Antibody Fv design against a BcepMu gp16 family protein

The starting design was an antibody Fv that sat on a largely helical face of a phage-associated protein of the BcepMu gp16 family, from Pseudomonadota, mostly through its heavy-chain loops. All structures and binding outcomes here were computed, not measured.

Target sequence (possibly one domain of the protein): MKTEKLRTREQVLSDFKRKGISLASWSKKNGFSPVTVFQVLNGTNSCSRGVGHKIAVTLRIKEGEIVE

Starting design, numbered sequentially along each chain: VH: QVQLQESGPGLVKPSETLSLTCTVSGGSISTNLVEWGWIRQPPGKGLEWIGSIFASGRTQYNPSLKSRVTISVDTSKNQFSLKMNSMTAADTAVYYCARLRWVFDPSIGDFLGENIDYWGQGTLVTVSS VL: QSALTQPPSVSGAPGQRVAISCTGSSANIGAGNYVHWYQQLPRTAPKLLIYGNSKRPSGVPDRFSGSQSGTSASLVITGLQPEDEADYFCQSDDTSSYSTVFGTGTKVTVL

Backbone model:
């Protein structure tokens, strides 16, 4: 995981395009609902806890640890 | 109700720099999931994407134009701009500003790419001595 | 730099069906990137007509439909009307150049 440089949401979108990665495929690979991933990216999920927090850390837009 | 309006000179001399501004009204330039873009169309010909910018300042340019194009944003004025160096007669075109939107479809769980949901009226730029 | 290829023109009588092809490559349509279509009436800015291969924005009549297969897309106009006389452009992302590309454009003439 997780700890290097943080990205902005705009950088995540640009990186998906540059790498040819779909939101659906990324979400499936990481075990997240695509709708929840979208909500993190559009700013309507606070990302303070739960799945939103896990998504934000996995995307590298937030510093933190993932606990199961 | 977002509206885009191009402004700038309609005549540019060869080798000089084109400078255009797009004013956004009816919405914020800081809207999430959009890029602000420039597209041109030579008279009687097709559309060419020049480049786009996020409100944060992150840009993407058409590789064939990249060496002479700069796009910038001024969020305080709700404006973005185009500068294109070394203009030639081949650059004579109608220049459009546009909003490119990242559209999400929940039924497929993915983005449908970026489409252009708002266009300016266009401004003709003629490169002539 | 690369463009999507469209026929330069198509024509049909009122009420007829016309189809406009948009041919790309493995770097754009063939990479799974969606196709959008724009209608440009004479002396006006283009307007979004179809997005996400086949979806119609509000206000676009259902006689306009889109599809995608392989490295190509198609726009179909049924029940052709005089007001459909316009230029039509497809658009997609190109993964190899990290850019947005347009089709070469098709003029629809209503006979």
């Amino acid at each position: 995981m997780k700890t290097e440089k943080l990205r902005t949401r705009e950088q995540v979108l640009s990186d998906f395009k540059r790498k040819g990665i779909s939101l659906a495929s990324w979400s499936k690979k990481n075990g997240f609902s695509p709708v929840t991933v979208f909500q993190v990216l559009n700013g309507t999920n606070s990302c303070s806890r739960g799945v939103g927090h896990k998504i934000a850390v996995t995307l590298r837009i937030k510093e933190g640890e993932i606990v199961e | 109700q977002v509206q885009l309006q191009e402004s700038g000179p309609g005549l540019v001399k060869p080798s000089e720099t084109l400078s255009l501004t797009c004013t956004v009204s009816g919405g914020s330039i800081s809207t999430n999931l959009v890029e602000w873009g420039w597209i041109r169309q030579p008279p009687g010909k097709g559309l060419e994407w020049i480049g786009s910018i996020f409100a944060s300042g992150r840009t993407q340019y058409n590789p064939s134009l990249k060496s002479r194009v700069t796009i910038s944003v001024d969020t305080s004025k709700n404006q973005f701009s185009l500068k294109m160096n070394s203009m030639t007669a081949a650059d004579t075109a109608v220049y459009y500003c546009a909003r490119l939107r990242w559209v999400f479809d929940p039924s497929i769980g993915d983005f449908l790419g970026e489409n252009i949901d708002y266009w300016g009226q266009g401004t003709l730029v003629t490169v002539s001595s | 730099q690369s463009a999507l290829t469209q026929p330069p023109s198509v024509s049909g009588a009122p009420g007829q069906r016309v189809a406009i092809s948009c041919t790309g490559s493995s770097a754009n349509i063939g990479a799974g990137n969606y196709v959008h279509w724009y209608q440009q009436l004479p002396r006006t800015a283009p307007k979004l007509l179809i997005y996400g291969n086949s979806k119609r924005p509000s206000g676009v009549p259902d006689r306009f439909s889109g599809s995608q297969s392989g490295t190509s897309a198609s726009l179909v106009i049924t029940g052709l009307q005089p007001e459909d006389e316009a230029d039509y452009f497809c658009q997609s992302d190109d993964t190899s150049s990290y850019s947005t590309v347009f089709g070469t454009g098709t003029k629809v003439t209503v006979l």

Heavy L33, F104 and F111 covered a hydrophobic patch formed by target L13, L23, V35 and F38, while heavy D110 hydrogen-bonded at its edge. Heavy R58 and E114 formed salt bridges with target D15 and K17 respectively, and light Y98 lay against target R18. Each trial was compared with the parent, the best design up to that point.

Trial 1. Heavy F54L and G109R were made together. F54 had packed against target E10, and G109 had grazed target L23, A24 and P34. With both introduced, predicted binding was far looser, and the parent stayed. No reliable bound arrangement emerged, so the loss could not be traced to the missing ring or the added bulk and charge.

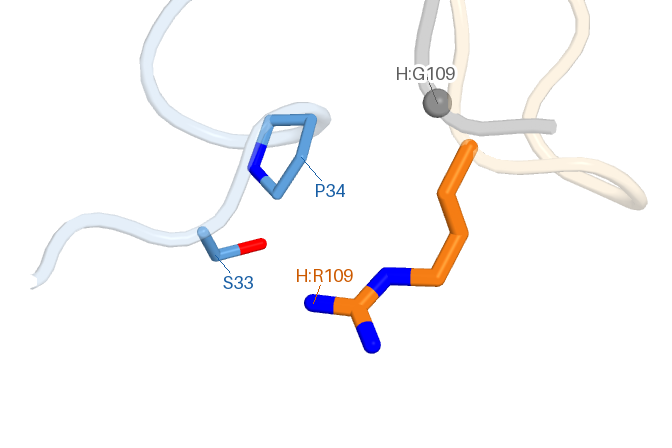
Heavy G109R beside target S33 and P34, with the old side chain gray, the new one orange and target residues blue. Only one of the repeated predictions is pictured each time, with dashes for its possible hydrogen bonds; the description keeps to bonds found in a majority of the models.

Trial 2. Heavy D110G removed a side chain from a residue that had hydrogen-bonded to target S22 and the L23 backbone and packed against L23 and A24. The target was predicted to find this a far looser partner, and it was set aside. The complex could not be modelled with confidence. Glycine probably cost a polar anchor and may also have loosened CDR-H3.

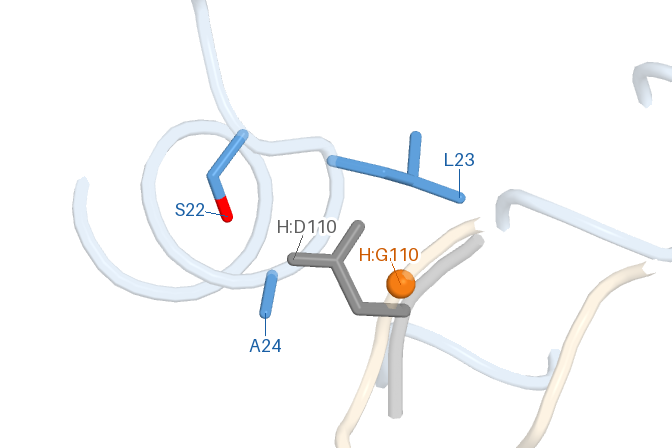
Heavy D110G with target S22, L23 and A24.

Trial 3. Heavy S56M replaced a serine that had hydrogen-bonded to target E10. The mutation improved predicted affinity and was carried forward. M56 bonded to E10 through its backbone and packed against target E10 and Q11. Heavy F54 also gained contact with target S14, and heavy R58 with target R18. The serine hydroxyl seemed dispensable, and a better seating of CDR-H2 may have supplied the gain.

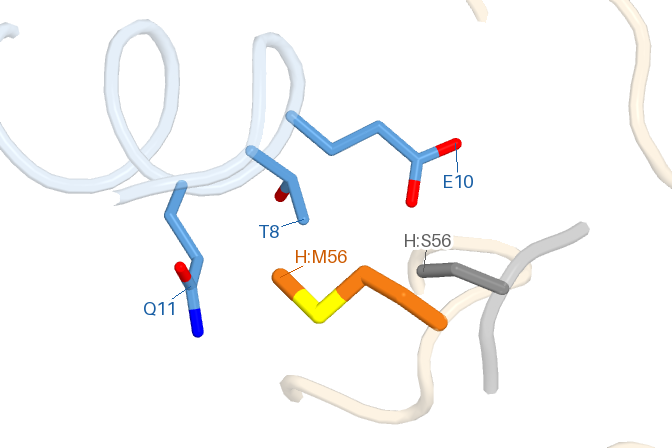
Heavy S56M with target T8, E10 and Q11.

Trial 4. Heavy N32V and L33M changed neighbors in CDR-H1. N32 had hydrogen-bonded to the backbone of target N42, and L33 had packed against target L13, F38 and N42. The variant was predicted to bind better and became the parent. V32 only brushed N42, while M33 kept all three of leucine's partners. Flexible methionine may have fitted the patch better, but neither mutation was tested alone.

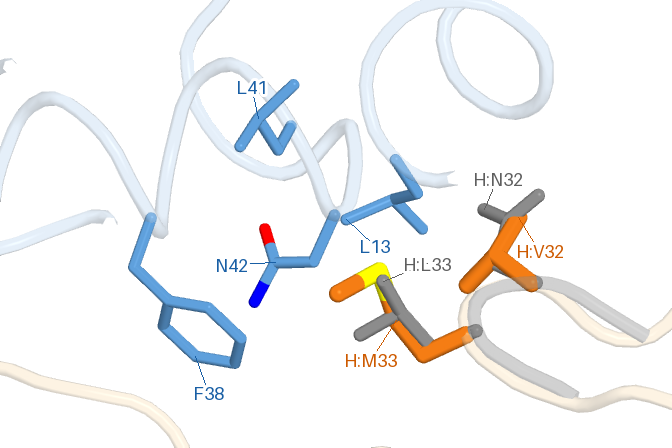
Heavy L33M and N32V with target L13, F38, L41 and N42.

Trial 5. Heavy Q60D altered a glutamine that had made only glancing contact with target R18. This variant bound more tightly than the parent in the prediction and was retained. D60 formed salt bridges with both target K17 and R18. A carboxylate placed beside two adjacent positive side chains was the likely source of the gain.

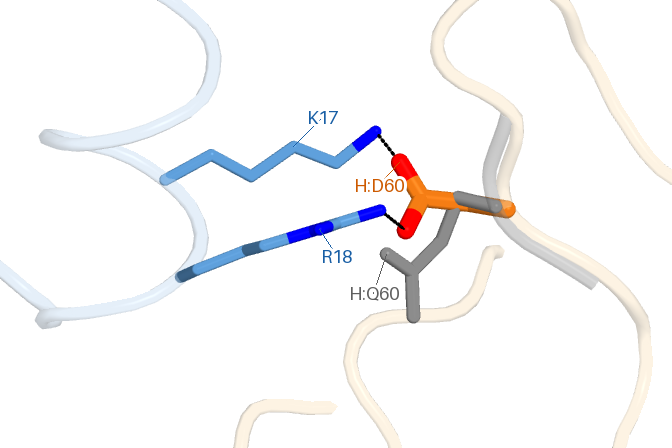
Heavy Q60D with target K17 and R18.

Trial 6. Heavy M56G was paired with light Y98V. M56 had packed against target E10 and Q11 and bonded to E10 through its backbone, and Y98 had rested on target R18. With these introduced, predicted binding tightened, and both were carried forward. G56 kept the backbone bond and V98 still touched R18. Neither large side chain appeared necessary, although the contacts did not explain why the smaller pair did better.

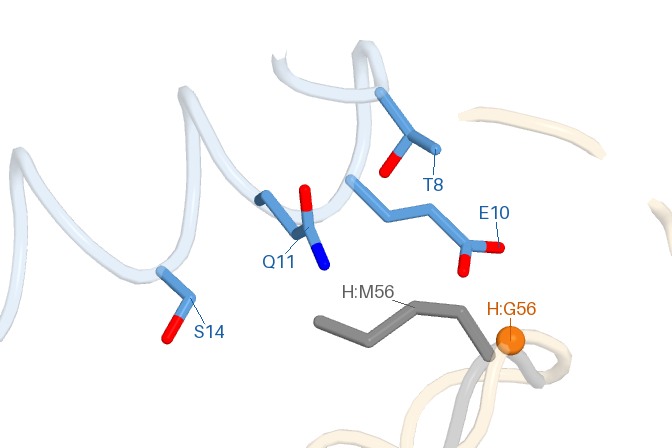
Heavy M56G with target T8, E10, Q11 and S14.

Trial 7. Heavy F54H and G56Y were combined. F54 had packed against target E10, L13 and S14, and G56 had made the backbone bond to E10. The target was predicted to find this a much looser partner, so the parent stayed. H54 hydrogen-bonded to E10 but left L13 and S14, and Y56 lay against E10 without the backbone bond. Heavy T59 also lost its backbone bond to target R18. Either mutation could have unseated CDR-H2, and new CDR-H3 contacts apparently did not compensate.

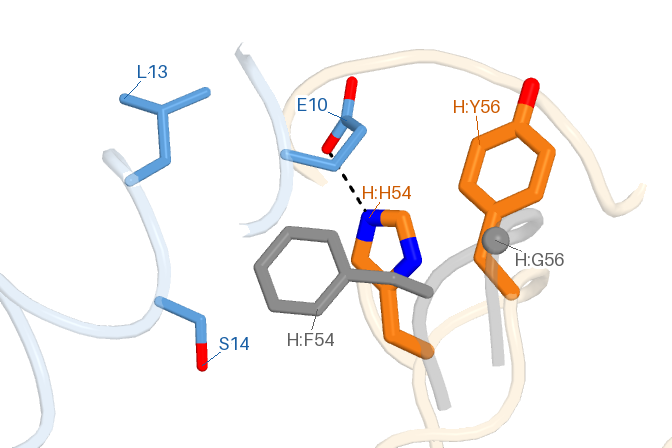
Heavy F54H and G56Y with target E10, L13 and S14.

Trial 8. Heavy F54W and A55V enlarged a ring that had lain across target E10, L13 and S14 and an alanine that had skimmed E10. The pair left predicted affinity about as it was and was not adopted. W54 covered the same three residues, and V55 still only skimmed E10. The site seemed to accept a larger hydrophobic ring without rewarding it.

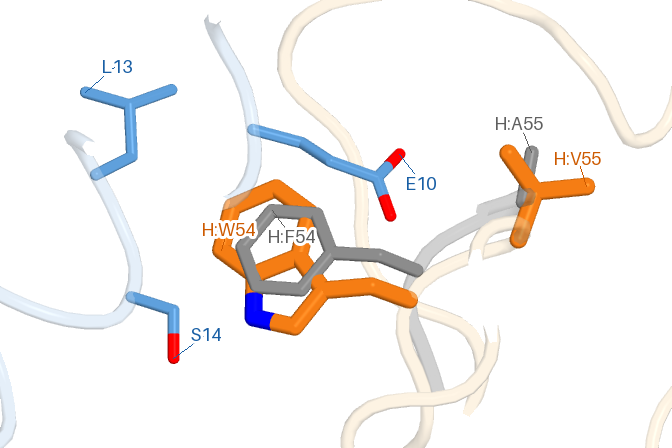
Heavy F54W and A55V with target E10, L13 and S14.

Trial 9. Heavy R58E and F111S were made together. R58 had packed against target Q11 and S14, hydrogen-bonded to S14 and paired with D15, though it sat near the like charge of target R18. F111 had covered target L13, L23 and F38. The variant was predicted to bind far worse and was dropped. E58 paired with R18 but gave up the S14 and D15 bonds, and S111 reached only L23. Both the lost polar bonds and the uncovered hydrophobic surface could have contributed.

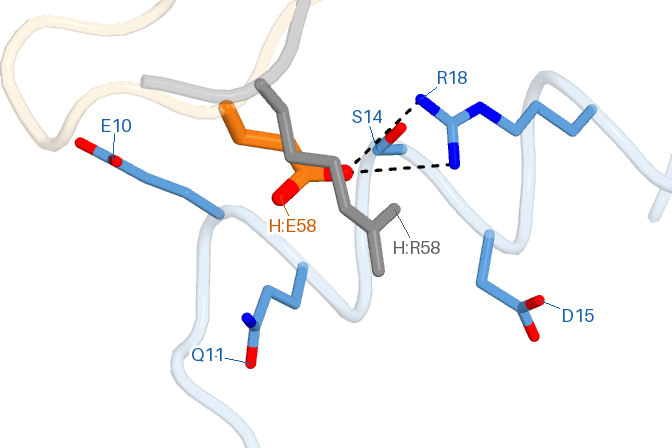
Heavy R58E with target E10, Q11, S14, D15 and R18.

Trial 10. Heavy E114P replaced a glutamate that had formed a salt bridge with target K17. This variant was predicted to bind less tightly than the parent and was not kept. P114 hardly reached K17, and heavy F54 lost contact with target S14. A few contacts appeared elsewhere but apparently did not make up for the missing charge. Proline may also have strained the loop.

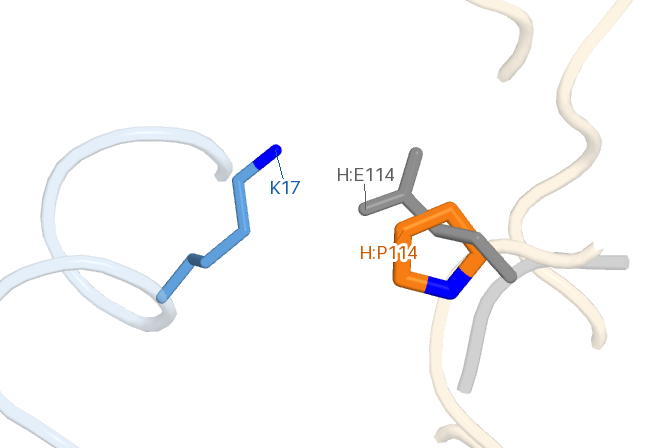
Heavy E114P with target K17.

Trial 11. Heavy D110L exchanged an aspartate that, in this parent, had packed against target L23 and A24 and hydrogen-bonded to both backbones. With leucine introduced, predicted binding became far looser, and the parent stayed. L110 only grazed A24, while heavy F104 lost target L23 and heavy F111 lost target L13. Aspartate probably capped the exposed backbone NH groups at the start of a target helix, which neither leucine nor glycine could do.

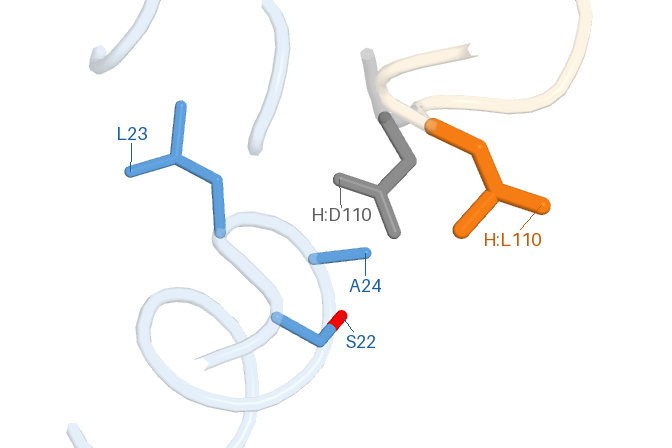
Heavy D110L with target S22, L23 and A24.

Trial 12. Heavy S52G removed a side chain that had only just reached target K17. The target was predicted to find this a far looser partner, and it was discarded. G52 made no lasting contact, and three other heavy-chain interactions disappeared: E35 with target K17, F54 with target S14, and T59 with target R18. A side chain here may have supported the shape of CDR-H2 and its surroundings.

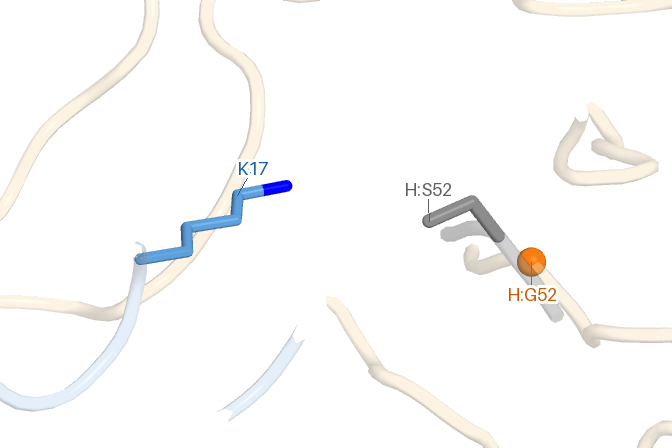
Heavy S52G with target K17.

Trial 13. Heavy S52N changed the same serine at the fringe of target K17. The mutation left predicted affinity essentially unchanged and was not adopted. N52 touched K17 just as lightly. This fitted a supporting role that either small polar side chain could fill.

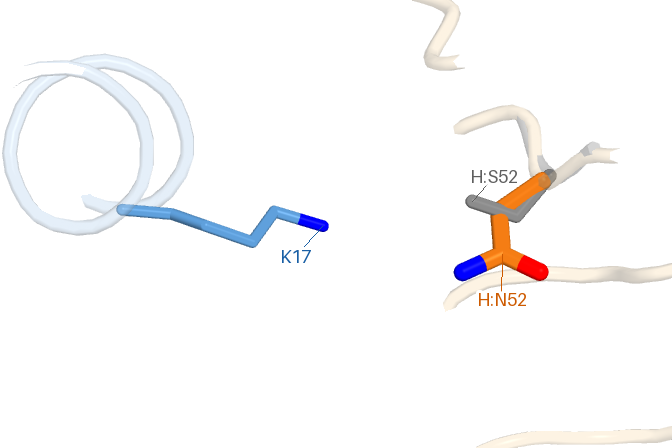
Heavy S52N with target K17.

Trial 14. Heavy G56E was paired with heavy F104L. G56 had bonded to target E10 through its backbone, and F104 had spanned target L23, P34, V35 and F38. The variant was predicted to bind worse and was dropped. E56 kept the backbone bond and added a hydrogen bond to target T8, but brought a negative charge near E10. L104 reached only V35 and F38. Repulsion, reduced hydrophobic coverage or both could have been responsible.

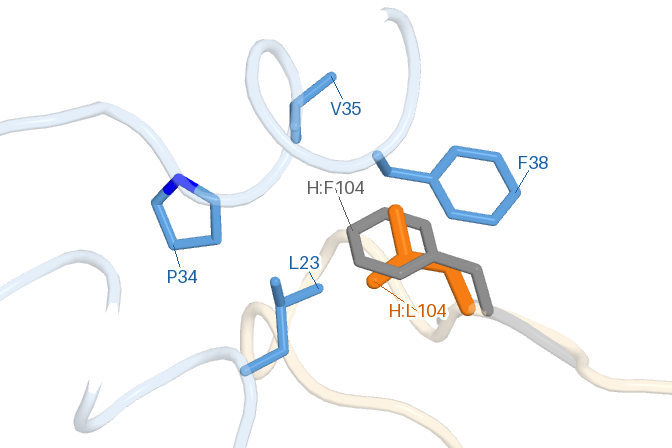
Heavy F104L with target L23, P34, V35 and F38.

Trial 15. Heavy V32I lengthened a side chain that had brushed target N42. This variant was predicted to bind about as tightly as the parent, which stayed. I32 made faint contacts with target R9, L41 and N42, and heavy M33 gained contact with L41. These additions at the rim were probably too light to matter.

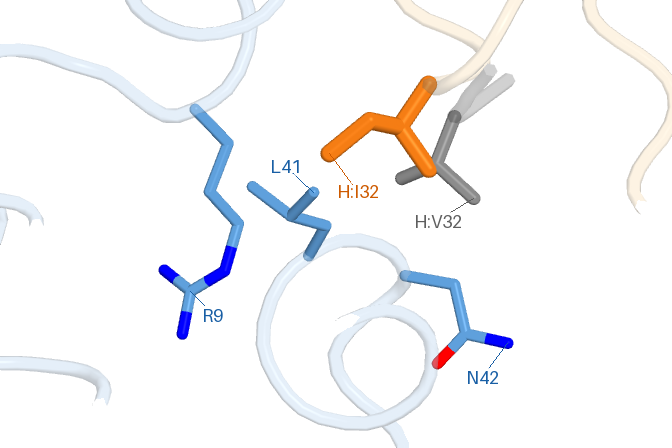
Heavy V32I with target R9, L41 and N42.

Trial 16. Heavy E35Q neutralized a glutamate that had formed a salt bridge with target K17. With it introduced, predicted binding loosened, and it was not kept. Q35 scarcely touched K17, heavy D60 lost its own bridge to that lysine, and heavy F54 lost target S14. Because glutamine is nearly the same size, the charge was probably what had held K17 in place.

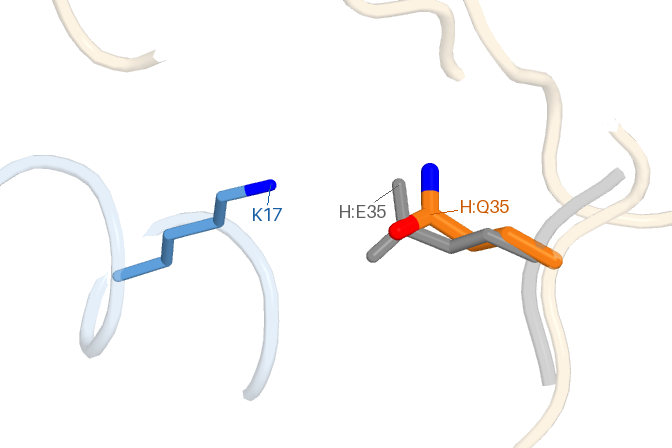
Heavy E35Q with target K17.

Trial 17. Heavy G109F added a ring where glycine had grazed target L23, A24 and P34. The target was predicted to find this a much looser partner, and the parent stayed. F109 packed against target P34 and V35, and heavy F111 gained target L41, so the contacts did not explain the loss. CDR-H3 may have needed glycine's small size or backbone freedom, which would also fit the arginine variant of trial 1.

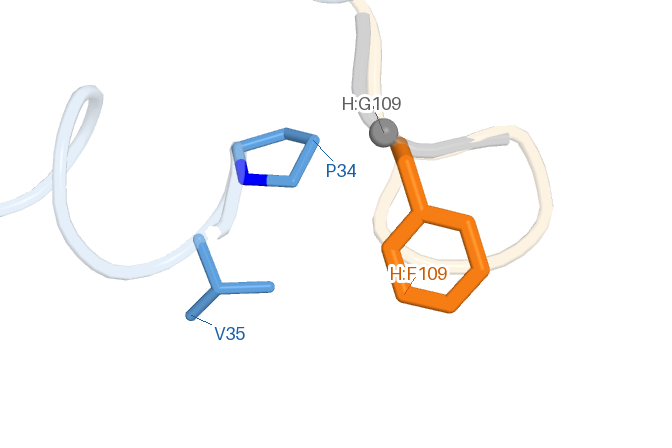
Heavy G109F with target P34 and V35.

The best design came from trial 6 and was predicted to bind far better than the start, with a confidently modelled interface. It carried heavy N32V, L33M, S56G and Q60D, and light Y98V.

Final design: VH: QVQLQESGPGLVKPSETLSLTCTVSGGSISTVMVEWGWIRQPPGKGLEWIGSIFAGGRTDYNPSLKSRVTISVDTSKNQFSLKMNSMTAADTAVYYCARLRWVFDPSIGDFLGENIDYWGQGTLVTVSS VL: QSALTQPPSVSGAPGQRVAISCTGSSANIGAGNYVHWYQQLPRTAPKLLIYGNSKRPSGVPDRFSGSQSGTSASLVITGLQPEDEADYFCQSDDTSSVSTVFGTGTKVTVL

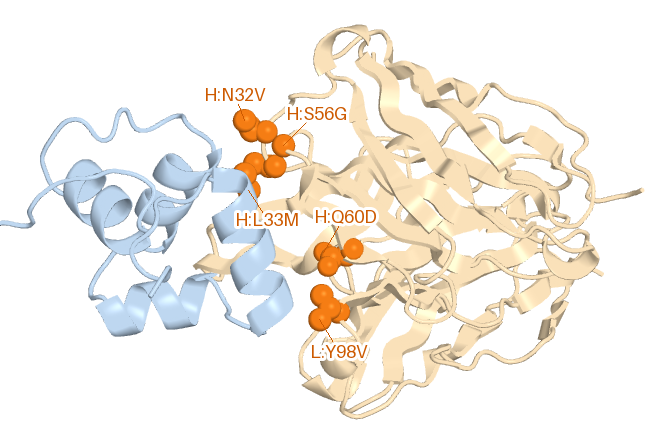
The final complex, with the target pale blue, the binder pale orange and side chains that differ from the start shown as orange spheres.

The predictions favored hydrophobic cover over target L13, L23, V35 and F38, supplied by heavy M33, F104 and F111, with heavy W102 against target L13 and K17. They favored aspartate at heavy 110 to bond the backbone of target L23 and A24, and carboxylates at heavy 35, 60 and 114 around target K17, with heavy D60 also reaching target R18. Along target E10 to D15, the preferred arrangement was a large hydrophobic ring at heavy 54, a backbone hydrogen bond from heavy 56, and arginine at heavy 58. Valine sufficed at light 98.

The predictions argued against removing the acids around target K17, replacing heavy D110, putting a bulky residue at heavy 109, or stripping the side chain from heavy 52. Variants that replaced heavy F54, F104 or F111 with something smaller also fared worse, although each carried a second mutation that may have shared the blame.